# Minibinder design against a transposase IS200-like domain-containing protein

The target is a transposase IS200-like domain-containing protein from the PVC group.

Target sequence: MNRETLPQRKKLPHEIPPWVQLGTRHFITINCEKRDADILCREPTATALLESATFYEQIGRWYMWLMMIMPDHLHFIATFDLQRGVRPIVRAWKSYQAAKLSINWQSDFFEHRLRNDKEYEEKTHYVRMNPVRKGLVQTTEEWPFVMDRIRMIEQT

Starting binder sequence: SKEKEIDGYTVEVLGKLSPFTPPSAAVYKDGKLKAAHKLKTPPSKVSNEDMKKILEKVKKKLQ

In silico complex, binder last:
Amino acid sequence: MNRETLPQRKKLPHEIPPWVQLGTRHFITINCEKRDADILCREPTATALLESATFYEQIGRWYMWLMMIMPDHLHFIATFDLQRGVRPIVRAWKSYQAAKLSINWQSDFFEHRLRNDKEYEEKTHYVRMNPVRKGLVQTTEEWPFVMDRIRMIEQT
Amino acid sequence: SKEKEIDGYTVEVLGKLSPFTPPSAAVYKDGKLKAAHKLKTPPSKVSNEDMKKILEKVKKKLQ
């Protein structure tokens, strides 16, 4: 896995947009209607979900800190566009994935505001450990169905 | 992605899903993900024998 063109630092935090710095972080859980089956952790579904999350960041709907995809649900922590609001953005994203990928989501979702850095750090740890706790991998670094901004930064 | 059924399991070579996620294989049984396993070989070079070895490691863990 050694890259010949290494040594560019790719993970310096680029300037975080001002609206992200002023915003609050929210923890989101979205469940599939069918439980105890692998709906999400298969190709091409997993790649499409991560690409869609990246697209929503590119168009300013959210700034993604962590997205963890589990077989029948996903968690993420993001700062949202304050003008559009958390719930409309998540509903639109869910609807888009349902149409594009034929995913049958539960109709509602869990949303919780993280009040400070400590809550953010605790929730991040909880989310990262999910696949280990489920016995799917031995370490958090082994889980492939994830986008983790902090872990990307720490590898520079 | 490369996929093979062995002993009632499905082993799928996933590659990398993000810039810093290692290339991986996933092991399924009865439509359920049982494990993800980090690859030591580039995805294009993973042989059927490698997939069988991966499955055997996973089966021992699952017992």
């Amino acid at each position: 896995m050694n890259r010949e063109t290494l040594p560019q630092r790719k993970k310096l935090p680029h300037e975080i947009p001002p609206w992200v710095q002023l915003g609050t972080r929210h923890f989101i859980t979205i469940n599939c209607e069918k439980r105890d089956a692998d709906i999400l952790c298969r190709e091409p579904t997993a790649t499409a979900l991560l690409e869609s999350a990246t697209f929503y960041e590119q168009i300013g709907r959210w700034y993604m800190w962590l997205m963890m995809i589990m077989p029948d649900h996903l968690h993420f922590i993001a700062t949202f566009d304050l003008q559009r609001g958390v719930r409309p953005i998540v509903r639109a994203w869910k609807s888009y994935q349902a149409a594009k990928l034929s995913i049958n989501w539960q109709s509602d979702f869990f949303e919780h505001r993280l009040r400070n850095d400590k809550e953010y750090e605790e929730k991040t740890h909880y989310v990262r450990m999910n696949p280990v706790r489920k016995g799917l991998v031995q370490t958090t670094e082994e889980w492939p169905f994830v986008m983790d901004r902090i872990r990307m930064i720490e590898q520079t | 992605s490369k996929e093979k059924e062995i002993d009632g399991y499905t082993v799928e070579v996933l590659g990398k899903l993000s810039p810093f996620t290692p290339p991986s294989a996933a092991v399924y049984k009865d439509g359920k993900l049982k494990a993800a396993h980090k690859l030591k070989t580039p995805p294009s070079k993973v042989s059927n024998e490698d997939m069988k070895k991966i499955l055997e490691k996973v089966k021992k863990k699952l017992q």

All structures and binding effects described here are inferred by computation, not measured.

## Around target F145 and C41

The first trial is L17M, at a binder loop leucine that rests on target P144 and F145. The L17M variant is predicted to engage the target less strongly than the parent sequence, meaning the best design so far, and is dropped. It yields no reliable bound structure. Branched leucine may fit these two rings better than flexible methionine.

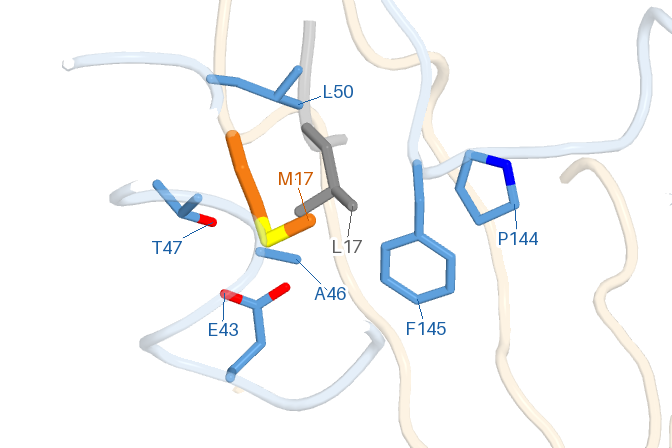
L17M near target A46, T47, L50, P144 and F145, with the old side chain in gray, the new one in orange and target residues in blue. Throughout, dashed lines are the polar contacts of just the one model drawn; some don't hold up in repeat predictions, and the text doesn't count them.

Y28F removes the hydroxyl from a tyrosine in the binder's third strand that hydrogen bonds to the backbone of target C41. Probably, Y28F leaves the binder holding the target far less tightly, so tyrosine stays. The complex cannot be modelled with confidence. A large ring without a polar tip may be a poor neighbor for the target backbone.

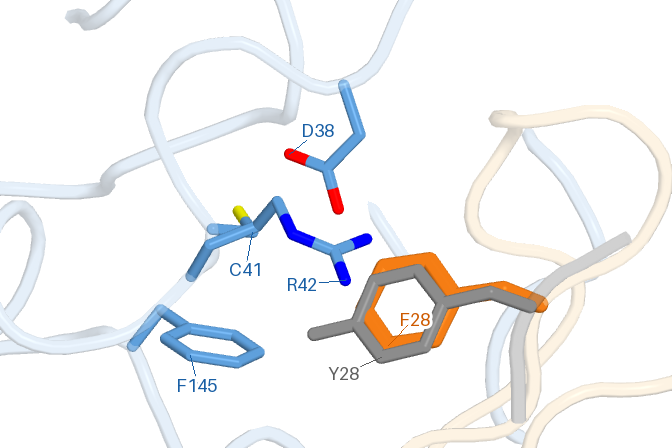
Y28F beside target D38, C41, R42 and F145.

F20Y adds a hydroxyl to a binder loop residue lying against target M152 and Q155. On this prediction, F20Y would make binding stronger, and it enters the parent sequence. Binder Y20 now touches target M147 and M152. Methionines pack well against aromatic rings, which may explain the gain; the hydroxyl has no evident bonding partner in this model.

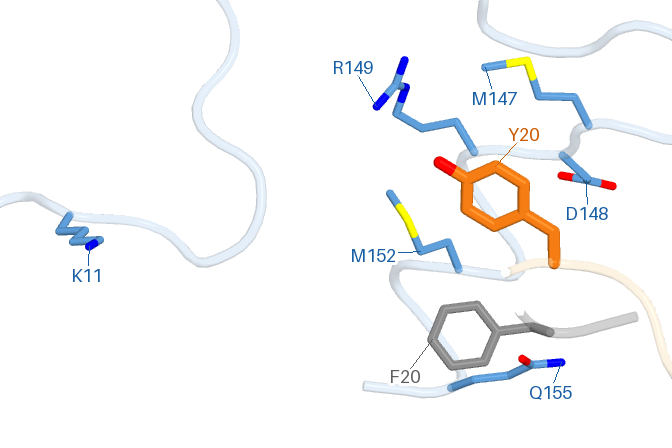
F20Y among target M147, D148, R149, M152 and Q155.

A36G changes the binder's fourth strand, where alanine forms a backbone-to-backbone hydrogen bond with target L136 and nestles against target W143 and P144. Incorporating A36G is expected to reduce affinity sharply, and it is rejected. No dependable binding arrangement emerges. Glycine removes the packing methyl group and probably loosens the strand that presents the hydrogen bond.

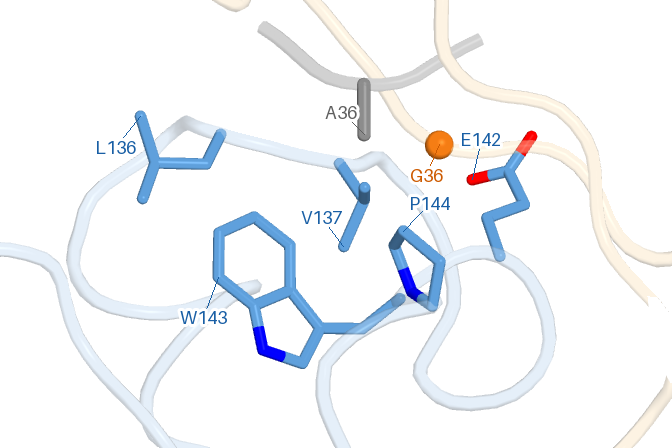
A36G with target L136, V137, W143 and P144.

## Target E43 and the binder's N-terminus

E12Q neutralizes a glutamate in the binder's second strand that only grazes target E43. Relative to the parent sequence, E12Q makes the predicted interaction stronger, and it is kept. The glutamine's contact is just as marginal, so packing does not explain the result. Relief of repulsion between two negative charges is a plausible cause.

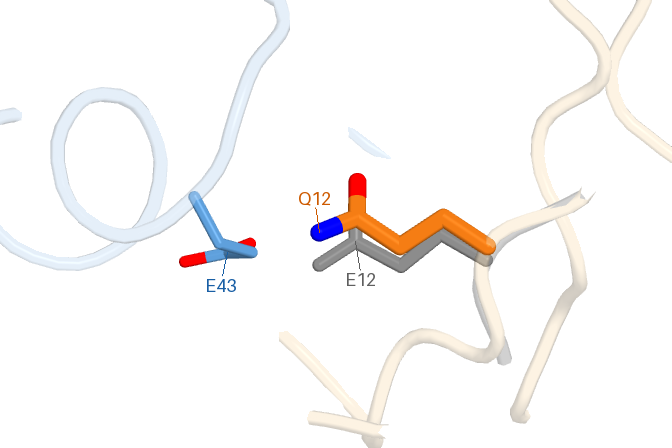
E12Q next to target E43.

K2E reverses the charge of a binder loop residue that has no lasting contact with the target. The K2E variant is computed to engage the target about as strongly as the parent sequence, which keeps K2. The glutamate finds no partner either, suggesting that charge matters little here.

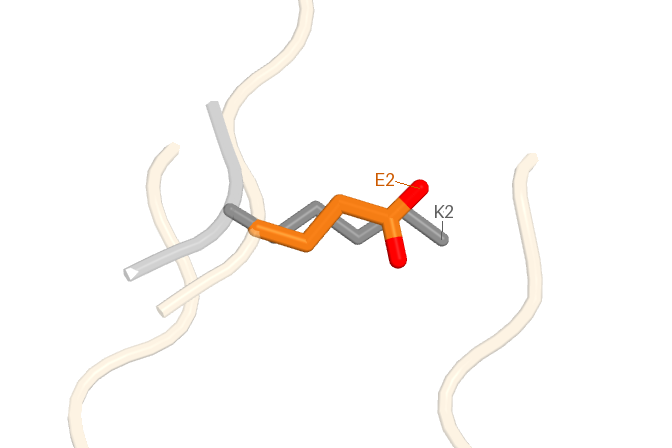
K2E, with no target residue close enough to draw.

## The target surface from L136 to M152

S1H, Y20I and Y28D are tried together. Binder S1, at the chain's tip, has no regular partner; binder Y20 lies against target M147, D148, R149 and M152; and binder Y28 bonds to the backbone of target C41. The trio is predicted to leave the binder attached far less tightly and is discarded. Its placement on the target is uncertain. Losing the ring at position 20 could hurt, as could an acid near target D38, but the effects cannot be separated.

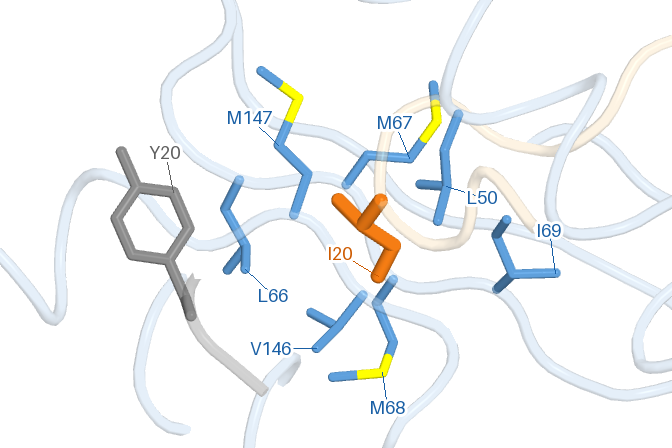
Y20I, with the variant laid onto the earlier design's pose, alongside target L50, M67, M68, V146 and M147.

L33M replaces a leucine in the binder's fourth strand that touches target C41 and W143. On this prediction, L33M would make binding weaker, so leucine remains. Methionine keeps target W143 and reaches target L136 and F145, but lets go of C41. The compact shape of leucine may suit this hydrophobic patch better than extra reach.

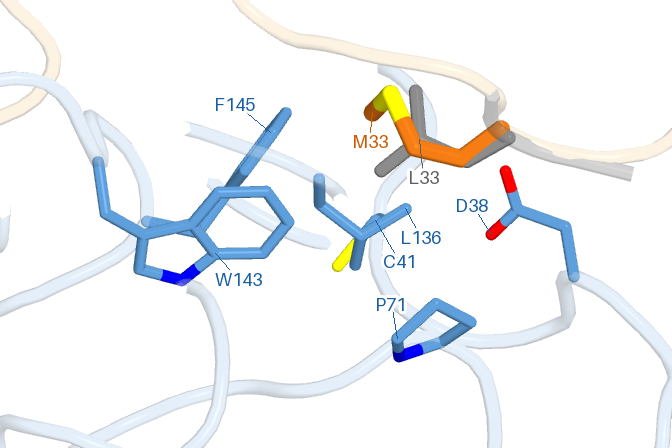
L33M among target C41, P71, L136, W143 and F145.

The next trial combines L14N, L33Y and A36L. Binder loop residue L14 sits on target P144 and F145, binder L33 meets target C41 and W143, and binder A36 bonds to target L136 while touching W143 and P144. Incorporating all three is expected to reduce affinity greatly, and none is retained. There is no trustworthy complex to inspect. Asparagine makes a hydrophobic contact polar and the two larger residues may crowd the interface, though no single replacement can be blamed.

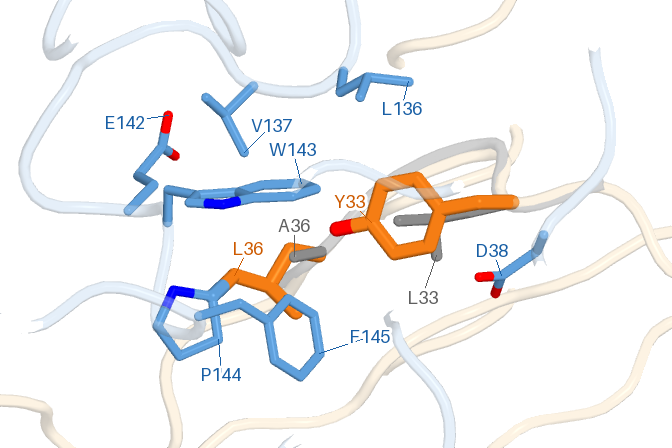
L33Y and A36L with target D38, L136, V137, W143, P144 and F145.

A36K puts lysine in place of the binder alanine that pairs with the backbone of target L136 and contacts target W143 and P144. Compared with the parent sequence, A36K makes the modelled interaction much weaker, and it is set aside. The binder takes up no clear position. A long, charged side chain probably fits badly in this close, nonpolar spot.

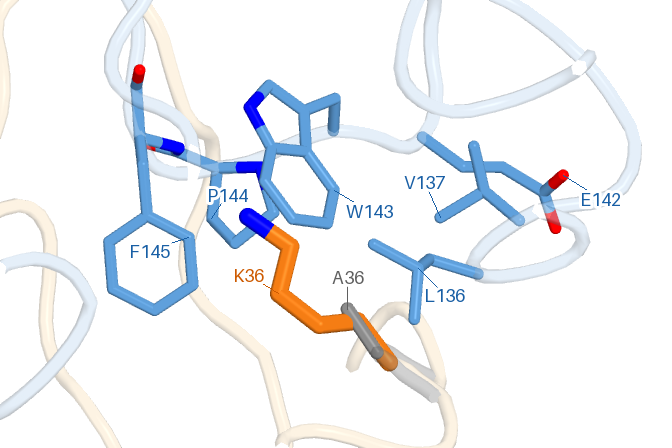
A36K, with the variant laid onto the earlier design's pose, near target L136, V137, W143 and P144.

T21V swaps a hydroxyl for a methyl group on a binder loop residue that leans on target P144. In the model, the T21V variant engages the target about as strongly as the parent sequence, so T21 stays. Valine keeps the same contact. Nearby, binder L17 trades target P144 for A46 and L50, and binder P19 reaches target M152. The similar shapes of threonine and valine may matter more here than their polarity.

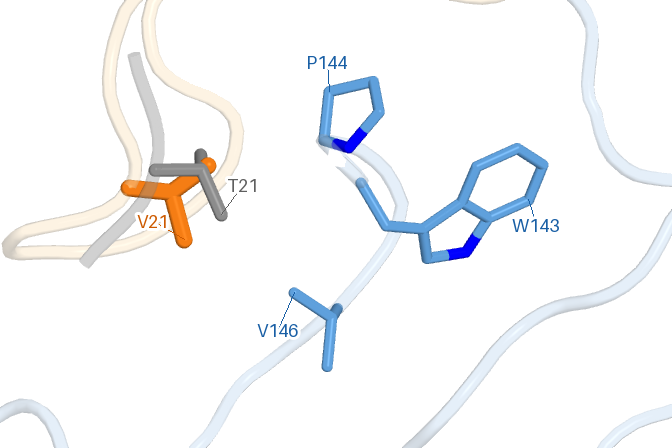
T21V beside target W143, P144 and V146.

## The target's D38–E43 loop and the periphery

Y28T puts a small polar residue in place of the binder tyrosine bonded to the backbone of target C41. Y28T probably leaves the binder gripping the target more tightly, according to the model, and is carried forward. Threonine gives up that bond and only brushes target D38. Elsewhere, binder Q12 gains a hydrogen bond to the backbone of target E43, binder S1 meets that same glutamate, and binder L17 reaches target T47, while binder K61 leaves target Q138. The C41 bond thus seems dispensable once the ring is gone too, perhaps because a small, strand-favoring residue lets the binder settle differently.

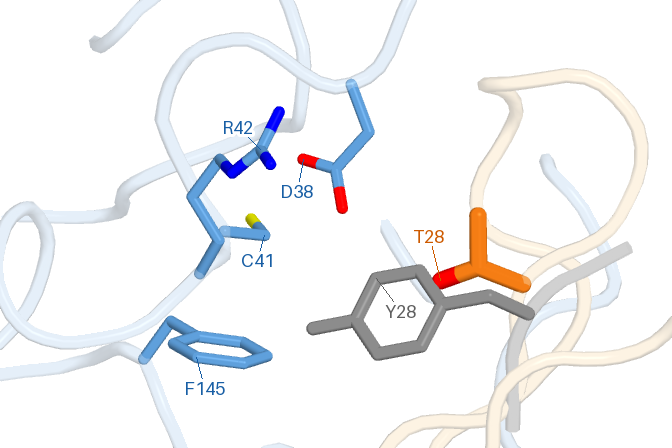
Y28T with target D38, C41, R42 and F145.

S47K adds a positive charge at a binder loop position with no persistent target contact. On this prediction, S47K would make binding far weaker, and it is not adopted. No convincing bound structure is found, and the serine's contacts offer no explanation.

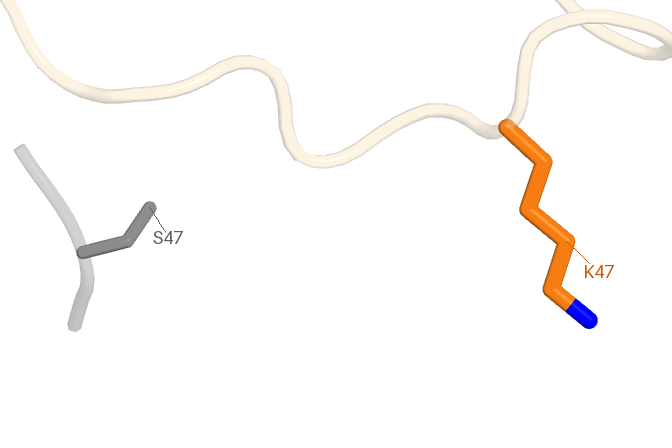
S47K, with the variant laid onto the earlier design's pose and no target residue near enough to draw.

K38Q removes a charge from the binder's fourth strand, at a lysine that makes no sustained contact with the target. Incorporating K38Q is not expected to alter affinity appreciably, and the parent sequence is unchanged. Glutamine also lacks a partner, consistent with a position outside the main interface.

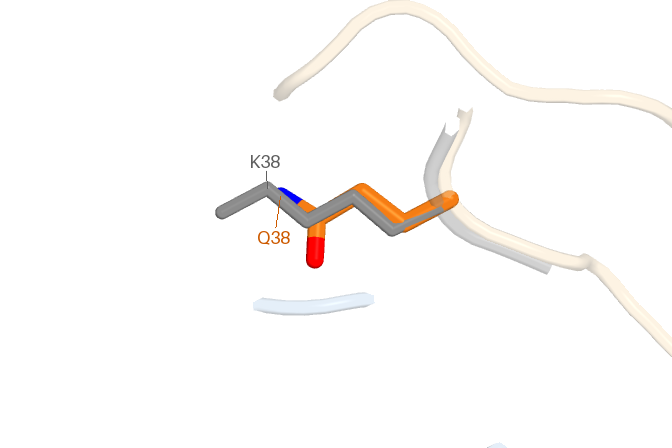
K38Q, with no target residue in drawing range.

## The target's W143–F145 patch and the outlying loops

L14A shortens the binder loop leucine that now contacts target E43 and F145. Relative to the parent sequence, L14A makes the computed interaction far weaker, so leucine is retained. The variant cannot be placed reliably on the target. Alanine is probably too short to cover the ring of target F145.

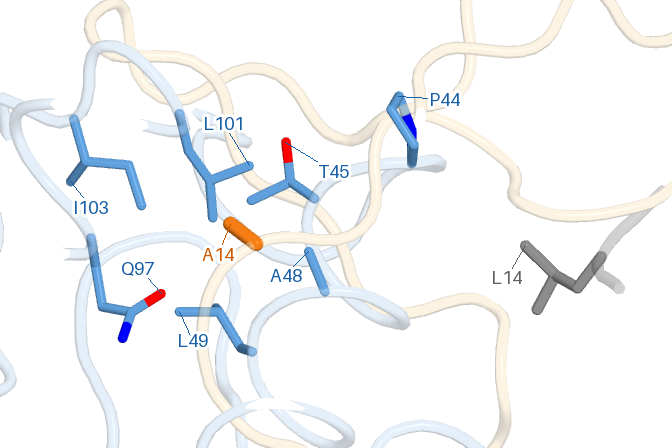
L14A, with the variant laid onto the earlier design's pose, alongside target P44, T45, A48, L49 and L101.

T28S, A36V and K38Q come as a set. Binder T28 skims target D38, binder A36 bonds to target L136 and rests on W143 and P144, and binder K38 has no stable partner. This variant is predicted to engage the target more strongly than the parent sequence, and all three replacements are carried forward.

Binder V36 preserves the alanine's contacts and adds target V137, while binder S28 and Q38 make no consistent contact. Binder Y20 gains a hydrogen bond to the backbone of target V146, and it both touches target R151 and bonds to it through its own backbone. Binder S24 loses target P144, and binder L33 loses target C41. Valine favors strands and adds modest hydrophobic bulk, making it a plausible contributor. K38Q alone changes little, but neither A36V nor T28S is isolated, so the credit stays with the set.

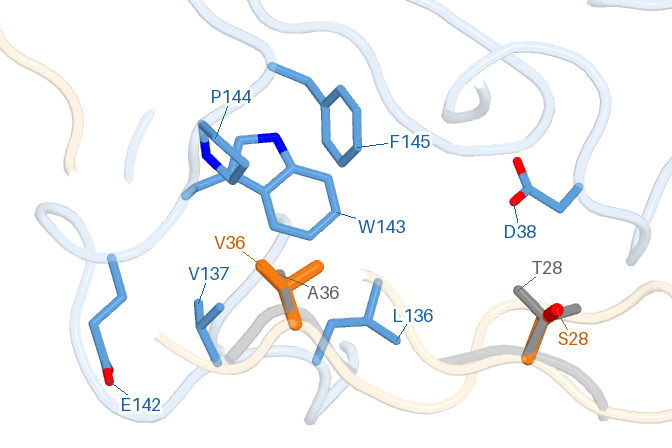
A36V and T28S with target D38, L136, V137, W143 and P144.

P42D exchanges a binder loop proline, which has no regular target contact, for aspartate. By this computation, P42D probably leaves the binder bound about as tightly, and proline stays. Aspartate likewise finds no partner. Binder L14 picks up a contact with target E43, apparently to little effect.

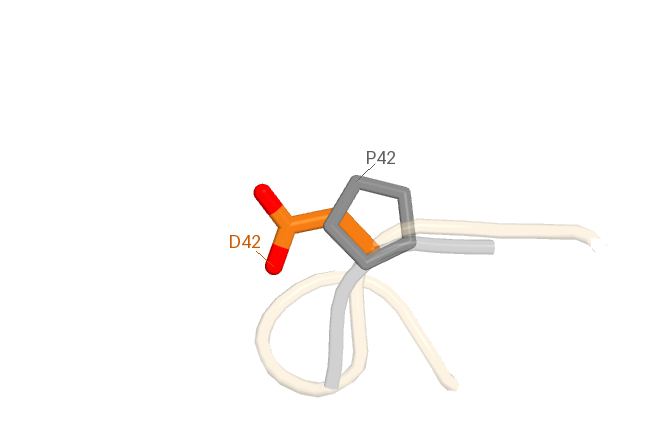
P42D, with no target residue close enough to show.

S1M, S47K and E49P are introduced together. Binder S1 touches target E43, whereas binder S47 in a loop and E49 in the helix have no lasting target contacts. On this prediction, the three would make binding weaker, and they are dropped.

Binder M1 and P49 make no stable contact, but the backbone of binder K47 bonds to target Q138. Binder E3 forms a salt bridge with target R42, binder L14 meets target E43, and binder Q38 bonds to the backbone of target E141. Binder Y20, however, loses its bond to target V146 and its packing against M147. Those losses, or strain from proline in the helix, may outweigh the new polar contacts.

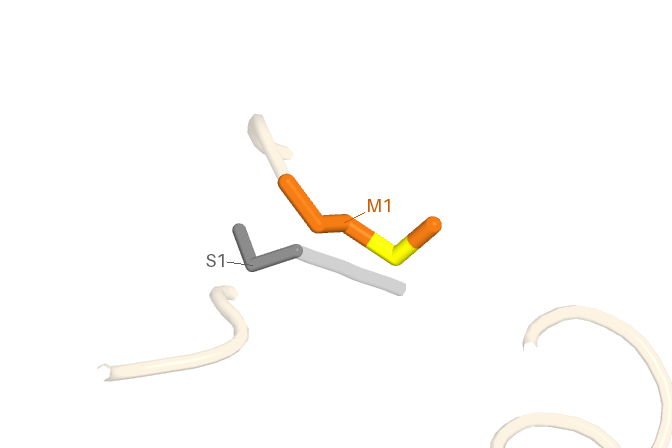
S1M, with the old binder laid onto the new pose and no target residue near enough to draw.

L14Y places an aromatic ring where the binder's leucine rests on target F145. Incorporating L14Y is expected to reduce affinity steeply, and leucine is kept. Tyrosine still touches target F145, adds target R42 and E43, and hydrogen bonds to the backbone of target C41. Yet binder Q12 loses its bond to target E43, and binder L17 parts from target T47. The larger ring may gain its own contacts by displacing its neighbors.

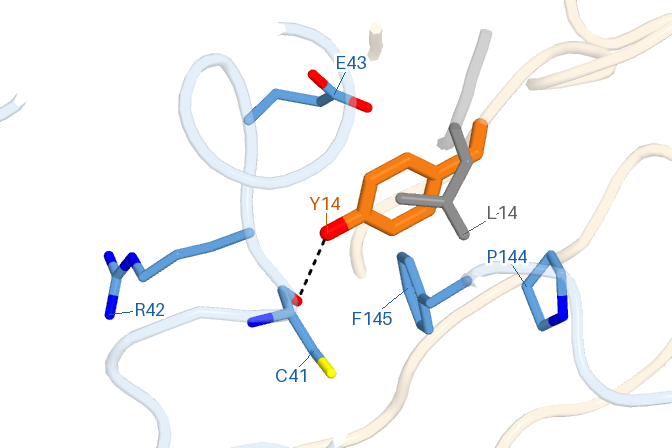
L14Y among target C41, R42, E43, P144 and F145.

## The whole interface

The best design carries E12Q, F20Y, Y28S, A36V and K38Q. It is predicted to bind far better than the starting binder, and its interface is modelled with confidence.

Final binder sequence: SKEKEIDGYTVQVLGKLSPYTPPSAAVSKDGKLKAVHQLKTPPSKVSNEDMKKILEKVKKKLQ

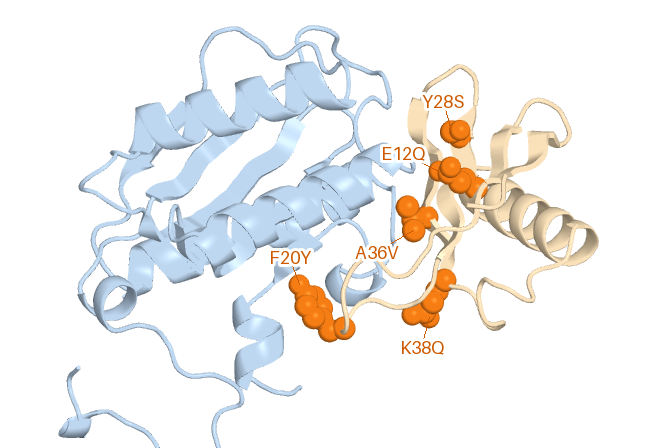
The whole final complex, with the target in pale blue, the binder in pale orange and side chains that differ from the start as orange spheres.

The predictions favor closely fitted hydrophobic side chains around target W143, P144 and F145. Leucine is preferred at binder position 14, against target F145; at 17, spanning target A46, T47, L50, P144 and F145; and at 33, against target D38, P71, L136 and W143. Binder position 36 pairs with the backbone of target L136 and suits a small nonpolar residue, alanine or valine. Either threonine or valine serves at binder position 21, over target P144.

Around that core, the models favor tyrosine at binder position 20, where it lies against target M147 and M152 and hydrogen bonds to the backbones of target V146 and D148. They also favor neutral glutamine at binder position 12, facing target E43, and a small hydroxyl-bearing residue at 28.

The predictions argue against alanine or tyrosine at binder position 14, methionine at 17 or 33, phenylalanine at 28, and glycine or lysine at 36. Lysine at 47 is also disfavored, for reasons the contacts do not reveal. New contacts seem to offer little when they cost the binder its existing hydrogen bonds from Q12 or Y20 to the target backbone.